# Mutational analysis of a nanobody designed against albonoursin synthase

The target is bacterial albonoursin synthase.

Target sequence: MKFIELAEKRCSIRSFKPDPVPDVLLNEVLTAGSLAPTAKNLQPFQFIVVRAESGLDALSAAYPAPFLREAPVVIVVCVEAEKGWVRKRHDNKNYAEVDAAIAADHMTLAAADLGLGTCWIGAFDPGAVSEAMGLPDGVEPITMLPLGYPNMAGLAKIRKPLEDLVRYEHW

Starting nanobody, numbered sequentially: QVQLQESGGGLVQAGGSLRLSCAASGSITSIDLTGWYRQAPGKQRELVAVIEGGETSYADSVKGRFTISRDNAKNTVYLQMDSLRPEDTAVYYCNAWIEGGKFGWYWGQGTQVTVSS

Predicted complex (target, then binder):
Amino acid sequence: MKFIELAEKRCSIRSFKPDPVPDVLLNEVLTAGSLAPTAKNLQPFQFIVVRAESGLDALSAAYPAPFLREAPVVIVVCVEAEKGWVRKRHDNKNYAEVDAAIAADHMTLAAADLGLGTCWIGAFDPGAVSEAMGLPDGVEPITMLPLGYPNMAGLAKIRKPLEDLVRYEHW
Amino acid sequence: QVQLQESGGGLVQAGGSLRLSCAASGSITSIDLTGWYRQAPGKQRELVAVIEGGETSYADSVKGRFTISRDNAKNTVYLQMDSLRPEDTAVYYCNAWIEGGKFGWYWGQGTQVTVSS
């Protein structure tokens, strides 16, 4: 599959089959995330793989979207901000969240390539997810990715025209 | 307070039609992603139709027979159910992401649909 076709295929899935995700496919998804580029190769992220009923129930209580509990696996992508690269010479921007977002999106693309589906969830209460996962100080959840076989087709993608997103030479 | 309320359920013979409504009330700005779920006795709740931003998707078991639609002016989502079958018998729930005074996912109380053979 050409990469552009994969990028078009990957979409947010809002209904999951209960079928378990085979360990080999889960490992490929996680490996894709681990291969993401990061500032100074610092890799300031952690992936929490949740597949036990108690963990899935805890996440569902913290973010009660119905499709989250349907997925047989949820990957909680976390950032360790203190381990991120900081642009100290200029503006002190911390790139850890950028790095974690790239890793998470690599996982969504790999899942789609494997015939799995994901949904990028960002609208959760970070405190509730941190408590549910027992996150230590300094570790923050960036996104939750329910992972499973799609039970329904994803919604059509709507994107701005490319010319509205591209500038040449200057702003 | 924000509430979702379903209506339109009832008893119908196989091949008949019903239209369910899911109305949001309270201090709300908008309804976004909305799904109709159903739960038959002894079964897990399942999504049958979803709507977001005018786009729709359906479970294979209802495709071609059910139609989800939305009236933004009334903050109401509909499920038109045609060619009903006994296996469509269930309690039907709506679930929606609602923005307003409180953000979050809301469930309705459910409405019974019974399809007799």
């Amino acid at each position: 599959m050409k990469f552009i076709e994969l990028a078009e295929k990957r979409c947010s899935i809002r209904s999951f089959k209960p079928d378990p995700v085979p360990d080999v496919l889960l490992n490929e998804v996680l490996t894709a995330g681990s291969l993401a580029p990061t500032a100074k190769n610092l890799q300031p992220f952690q992936f929490i793989v949740v597949r036990a009923e108690s963990g899935l129930d805890a996440l569902s209580a913290a973010y009660p979207a119905p499709f989250l509990r349907e997925a047989p696996v949820v990957i909680v992508v976390c950032v360790e901000a203190e381990k991120g690269w900081v642009r100290k010479r200029h503006d002190n921007k911390n790139y850890a969240e950028v790095d974690a977002a790239i890793a998470a999106d690599h996982m969504t693309l790999a899942a789609a390539d494997l015939g799995l589906g994901t949904c990028w969830i960002g609208a959760f209460d970070p405190g509730a997810v941190s408590e549910a996962m027992g996150l230590p100080d300094g570790v923050e959840p960036i996104t939750m990715l329910p992972l499973g076989y799609p039970n329904m087709a994803g919604l059509a993608k709507i994107r701005k025209p490319l010319e509205d997103l591209v500038r040449y030479e200057h702003w | 307070q924000v509430q979702l309320q379903e209506s339109g359920g009832g008893l119908v013979q196989a091949g008949g039609s019903l239209r369910l409504s899911c109305a949001a009330s309270g201090s709300i700005t908008s309804i976004d992603l909305t799904g109709w779920y159903r739960q038959a006795p002894g079964k897990q709740r399942e999504l049958v139709a979803v709507i977001e931003g005018g786009e729709t998707s359906y479970a294979d078991s209802v495709k071609g027979r059910f139609t989800i639609s939305r009236d933004n002016a009334k903050n109401t989502v509909y499920l038109q159910m045609d060619s009903l079958r006994p296996e469509d018998t269930a309690v039907y729930y709506c679930n929606a992401w609602i923005e307003g005074g409180k953000f979050g996912w809301y469930w309705g109380q459910g409405t019974q649909v019974t399809v007799s053979s």

All structures and mutational effects described here are computed, and none has been measured experimentally.

## 1. Trial S57A

Under S57A, the interface with the target is predicted to become much stronger. The binder's Ser57, in CDR2, hydrogen-bonds to the backbone of target Ala153 and rests against Leu155; alanine keeps only the Leu155 contact. Elsewhere, binder Leu33 gains contact with target Phe67, Val50 with Arg14, and Glu55 forms a salt bridge with Arg159. A small nonpolar residue may let the loop settle more favorably, outweighing the lost bond. This design becomes the current lead.

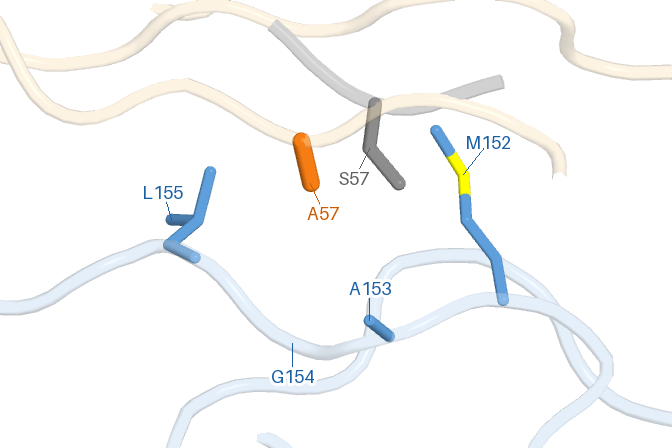
S57A beside target Met152 to Leu155, with the old side chain gray, the new one orange and target residues blue. The close-ups each come from a single predicted structure, whose polar contacts are dashed; the discussion ignores those that don't recur across predictions.

## 2. Trial V50W

V50W leaves the binder's predicted hold on the target much looser than the current lead's. Either residue at this CDR2 position lies against target Arg14, but with tryptophan, binder Leu33 loses Arg14 and Phe67, and Glu55 loses target Ala156. The bulky indole probably displaces its neighbors, and Val50 is retained.

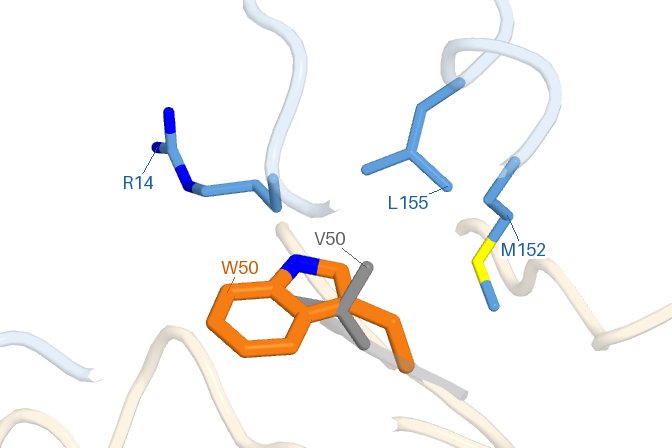
V50W with target Arg14, Met152 and Leu155.

## 3. Trial T56N/Y58F

The CDR2 pair T56N/Y58F greatly weakens predicted binding. In the current lead, binder Thr56 makes a backbone-to-backbone hydrogen bond with target Ala156, while Tyr58 only grazes Met152 and Ala153. The mutant cannot be placed reliably on the target. Threonine's β-branching may favor the backbone shape needed for that bond, but the two mutations cannot be separated, and neither is kept.

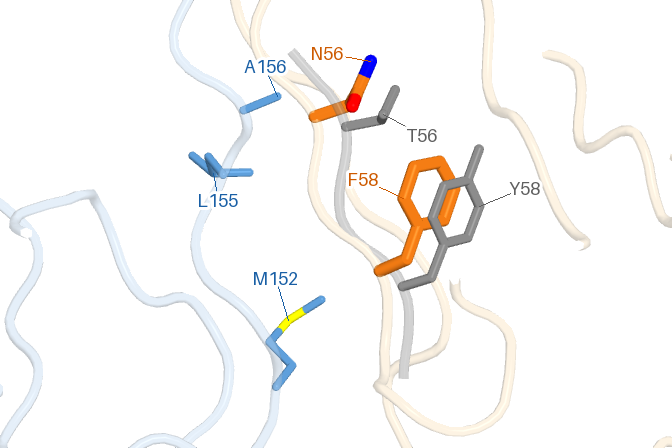
T56N/Y58F with target Met152, Leu155 and Ala156.

## 4. Trial L33R/G54Q

Carrying L33R/G54Q, the binder is predicted to bind far worse than the current lead. Its Leu33, in CDR1, sits against target Arg14 and Phe67, and its Gly54, in CDR2, brushes Ile158. No dependable binding geometry emerges for the mutant. Repulsion between the new arginine and Arg14 is plausible, although the glutamine may also contribute. Both are discarded.

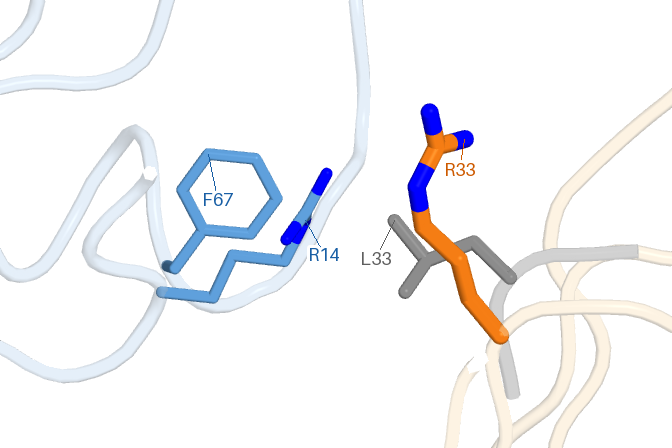
L33R with target Arg14 and Phe67.

## 5. Trial G54Y

With G54Y, the binder is expected to bind much less tightly. Tyrosine, like glycine, scarcely reaches target Ile158. Meanwhile, binder Leu33 loses target Phe67, Val50 loses Arg14, and Thr56 loses its backbone bond with Ala156. In this sequence context, the substitution appears to disturb neighboring contacts without supplying its own, so glycine stays.

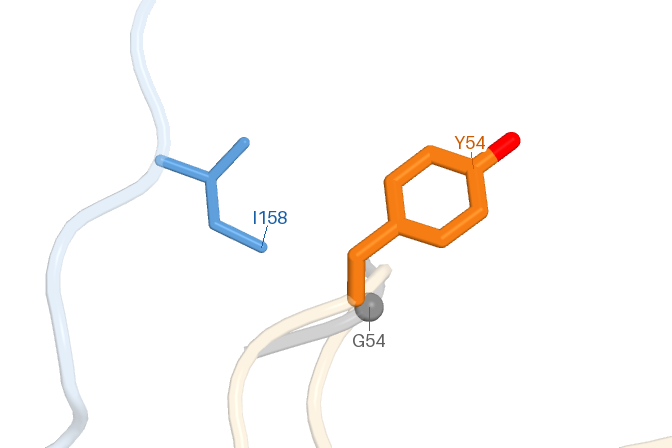
G54Y with target Ile158.

## 6. Trial T56I/A57W

Under T56I/A57W, the modelled interface becomes much weaker. These CDR2 positions provide the backbone bond to target Ala156 and the contact with Leu155, and the mutant has no credible bound arrangement. Tryptophan may be too large for the space alanine occupies, though its effect is not isolated from the isoleucine's. The current lead stands.

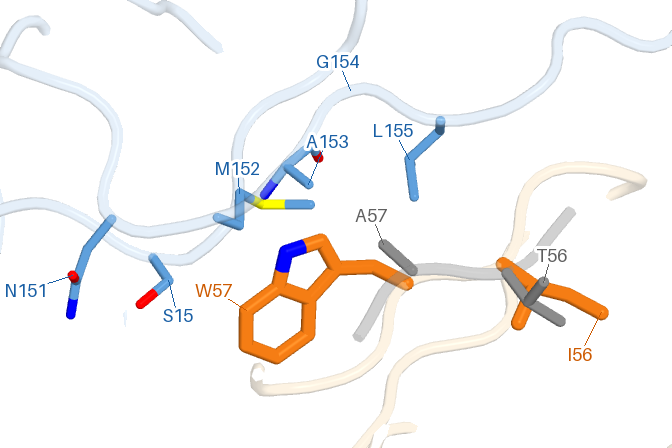
T56I/A57W with target Ser15 and Asn151 to Leu155.

## 7. Trial E52M

E52M leaves the computed grip on the target far looser. The binder's Glu52, in CDR2, forms a salt bridge with target Arg14, whereas methionine merely lies against Arg14 and Leu155. Binder Leu47 and Val50 also lose Arg14, and Leu33 loses Phe67. A negative charge near Arg14 seems more useful than added nonpolar surface, and the glutamate is retained.

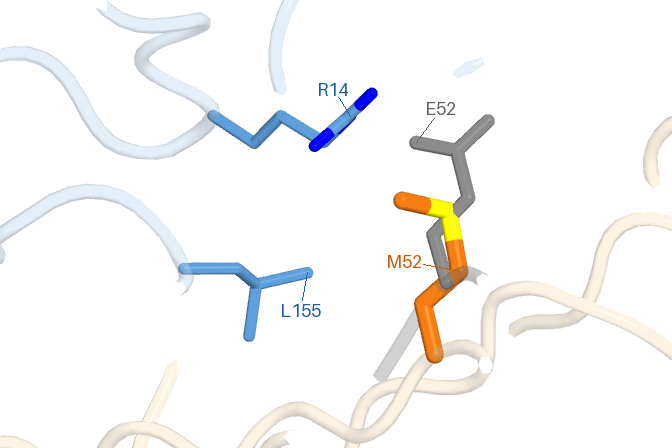
E52M with target Arg14 and Leu155.

## 8. Trial Y58W

The CDR2 mutation Y58W weakens predicted binding. Binder Tyr58 has only marginal contact with target Met152 and Ala153. With tryptophan, a backbone-to-backbone hydrogen bond to Ala153 appears, but binder Leu33 loses target Phe67. As in trial 1, a bond to Ala153 accompanies the less favored design, possibly because it requires a position that costs contact elsewhere. Tyrosine stays.

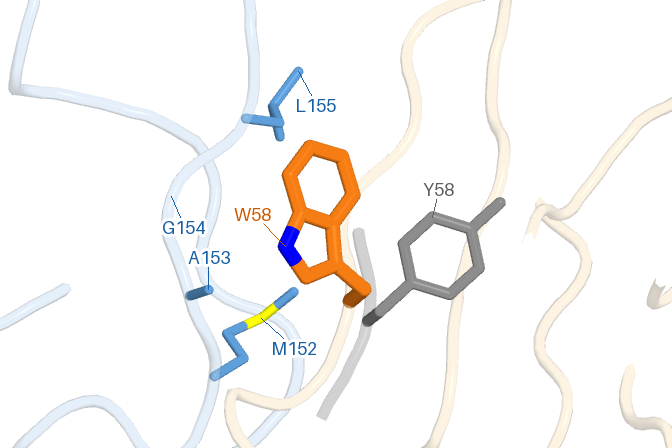
Y58W with target Met152 to Leu155.

## 9. Trial G53R/T56V

Carrying G53R/T56V in CDR2, the binder is modelled to bind worse than the current lead. Arg53 skims target Ile158, as glycine does, while Val56 lacks the backbone bond to Ala156 and only brushes Leu155. Binder Leu33 loses target Phe67, Val50 loses Arg14, and the Glu55 salt bridge with Arg159 disappears. Valine is also β-branched, so branching alone does not secure the backbone bond here. Either mutation could be responsible, and both are dropped.

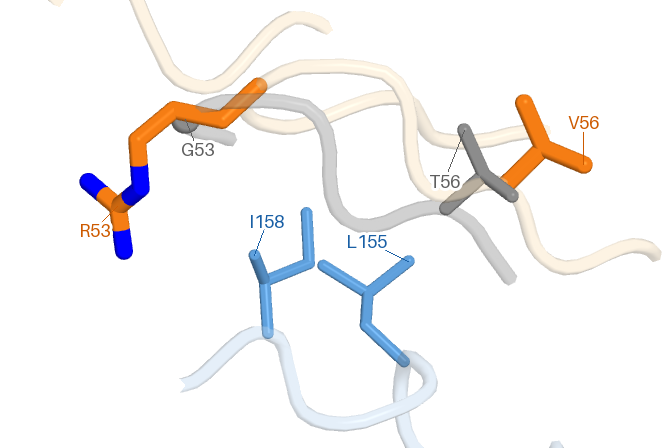
G53R/T56V with target Leu155 and Ile158.

## 10. Trial L33W/Y58I

With L33W/Y58I, the binder is expected to bind far less tightly. Its Trp33 keeps target Arg14 but loses Phe67, and Ile58 just reaches Met152. Binder Leu47 and Val50 lose Arg14, and Glu55 no longer pairs with target Arg159. Crowding around Arg14 would resemble V50W, although the loss of Tyr58 may matter too. Neither mutation is carried forward.

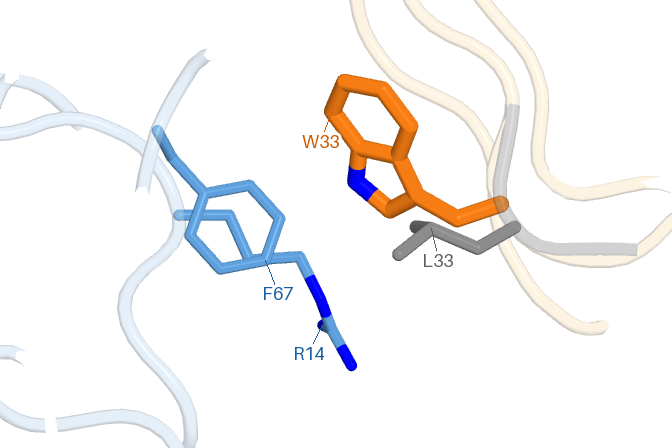
L33W with target Arg14 and Phe67.

## 11. Trial L33E/E55Q

Under L33E/E55Q, the interface is predicted to become stronger. Binder Glu33 gives up target Phe67 but stays against Arg14 and forms a salt bridge with it, while Glu52 loses its own. Binder Gln55 preserves the contacts with target Leu155 through Ile158 and the hydrogen bond to the Ile158 backbone; its link to Arg159 changes from salt bridge to hydrogen bond. Position 33 may be better placed to pair with Arg14, but neither mutation can be credited alone. Both enter the current lead.

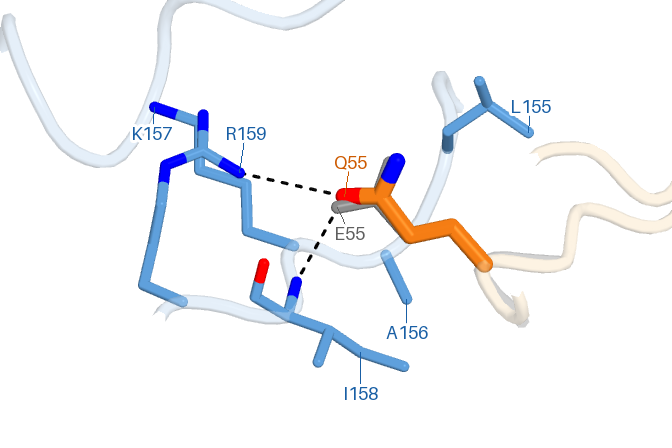
E55Q with target Leu155 to Arg159.

## 12. Trial G54Y

G54Y, now on the L33E/E55Q background, leaves the predicted hold essentially as it was. The tyrosine again makes little contact with target Ile158, while binder Glu52 regains its salt bridge with Arg14 and touches Leu155. The contrast with trial 5 suggests that tolerance at position 54 depends on the surrounding sequence. The mutation is not adopted.

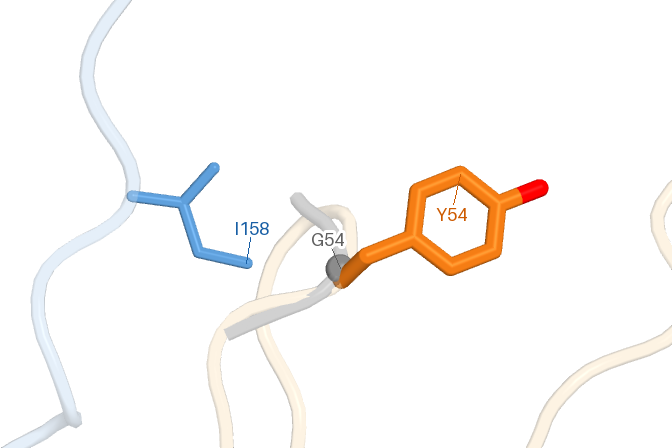
G54Y on the L33E/E55Q background, with target Ile158.

## 13. Trial Y58H/A59V

The CDR2 pair Y58H/A59V sharply weakens predicted binding. Histidine, like tyrosine, is only just in contact with target Met152, and valine meets that residue more fully than alanine does. Binder Glu52 also recovers its salt bridge with target Arg14. These contacts do not explain the decline, and the current lead is unchanged.

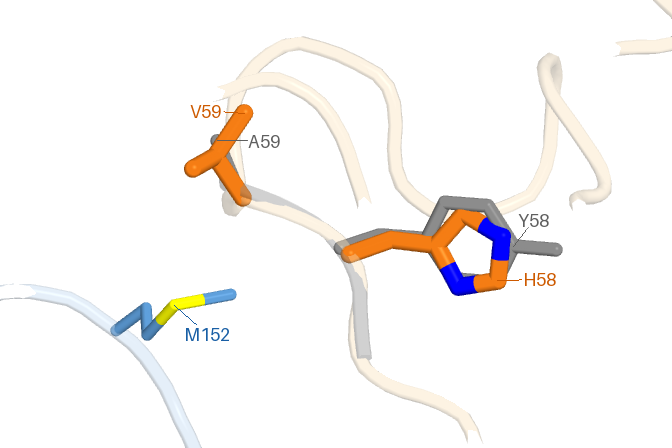
Y58H/A59V with target Met152.

## 14. Trial W97L

Carrying W97L, the binder is predicted to bind better than the current lead. Its Trp97, in CDR3, presses against target Tyr63 and Ala123, which the smaller leucine hardly reaches. Reduced contact does not itself explain the gain; relief of crowding is one possibility. W97L joins the current lead.

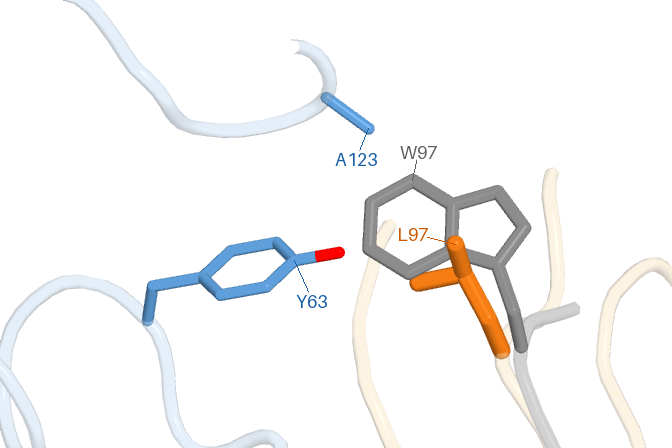
W97L with target Tyr63 and Ala123.

## 15. Trial G54Y

With G54Y added to the Leu97 design, the binder is expected to bind about as tightly. Tyrosine remains at the fringe of target Ile158, and the salt bridge between binder Glu52 and target Arg14 returns. With Glu33 present, restoring that bridge apparently adds little. Glycine is kept.

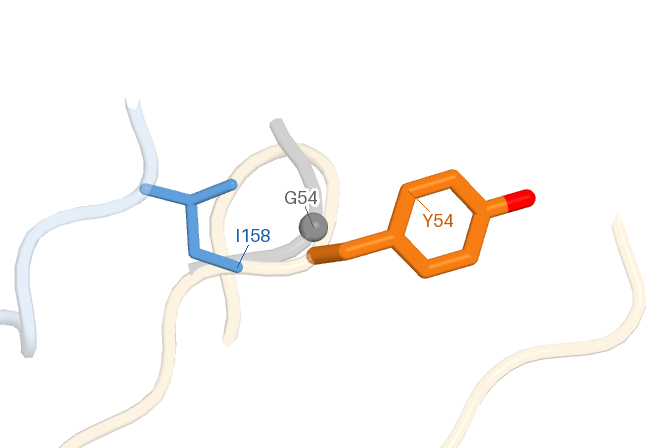
G54Y on the Leu97 background, with target Ile158.

## 16. Trial T29S

Under T29S, the modelled interface becomes neither appreciably stronger nor weaker. Neither residue at this CDR1 position touches the target consistently, which probably explains why removing a methyl group matters little. Thr29 remains.

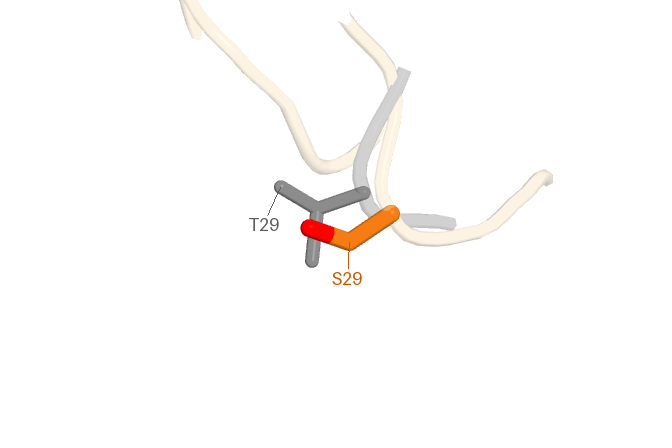
T29S, with no target residue close enough to be drawn.

## 17. Trial G100S

G100S leaves the predicted hold about as it was. This CDR3 position has no persistent target contact as glycine or serine, so the added hydroxyl appears to find no partner there. The mutation is not retained.

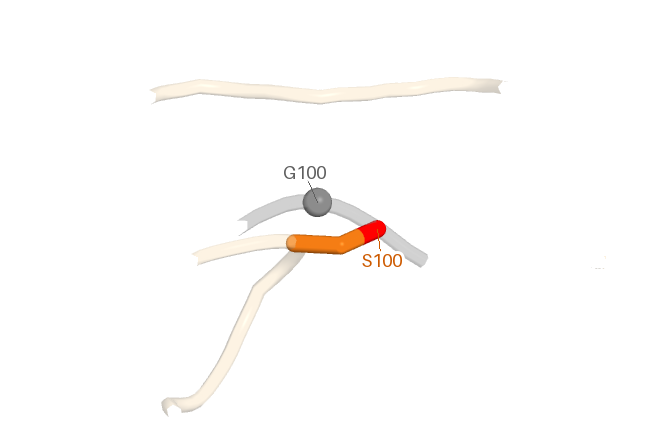
G100S, with no target residue near enough to show.

## The best design

The best design, from trial 14, carries L33E/E55Q/S57A/W97L. Its interface is modelled with confidence, and it is predicted to bind far better than the starting nanobody.

Final sequence: QVQLQESGGGLVQAGGSLRLSCAASGSITSIDETGWYRQAPGKQRELVAVIEGGQTAYADSVKGRFTISRDNAKNTVYLQMDSLRPEDTAVYYCNALIEGGKFGWYWGQGTQVTVSS

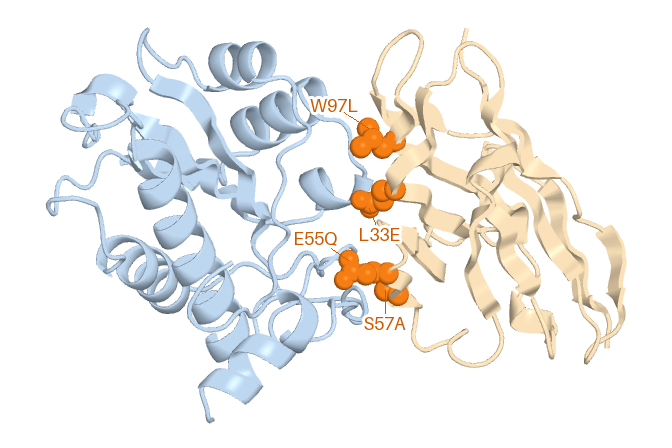
The final complex, with the target pale blue, the binder pale orange and side chains that differ from the start as orange spheres.

## What the predictions favor against this target

At target Arg14, the predictions favor a nearby carboxylate and moderately sized nonpolar neighbors. Binder Glu33 supplies the salt bridge, with Leu47 and Val50 alongside. Tryptophan at position 50 is disfavored, as are the paired mutations placing arginine or tryptophan at 33. Methionine at 52 is also disfavored, although it was tested only before Glu33 was introduced.

Along the target loop from Met152 to Arg159, the predictions favor a small residue, Ala57, against Leu155, and Thr56 with its backbone bond to Ala156. Position 55 suits a side chain able to hydrogen-bond with Arg159 and the Ile158 backbone, as glutamine does. Every design replacing Thr56 or Tyr58 fares worse, though only Y58W is tested alone. Tyrosine at 54 is neutral at best.

Around target Tyr63 to Phe67, the favored design presents mainly aromatic side chains: binder Trp105 spans Tyr63, Pro64, Ala65 and Phe67, while Tyr37, Asn95 and Trp107 meet Pro66. These positions are not varied, so their importance is inferred from contacts alone. At nearby position 97, leucine is preferred to tryptophan. Overall, the predictions favor preserving the fit of CDR2 and a charge partner for Arg14, and avoiding added bulk where the binder already lies close to the target.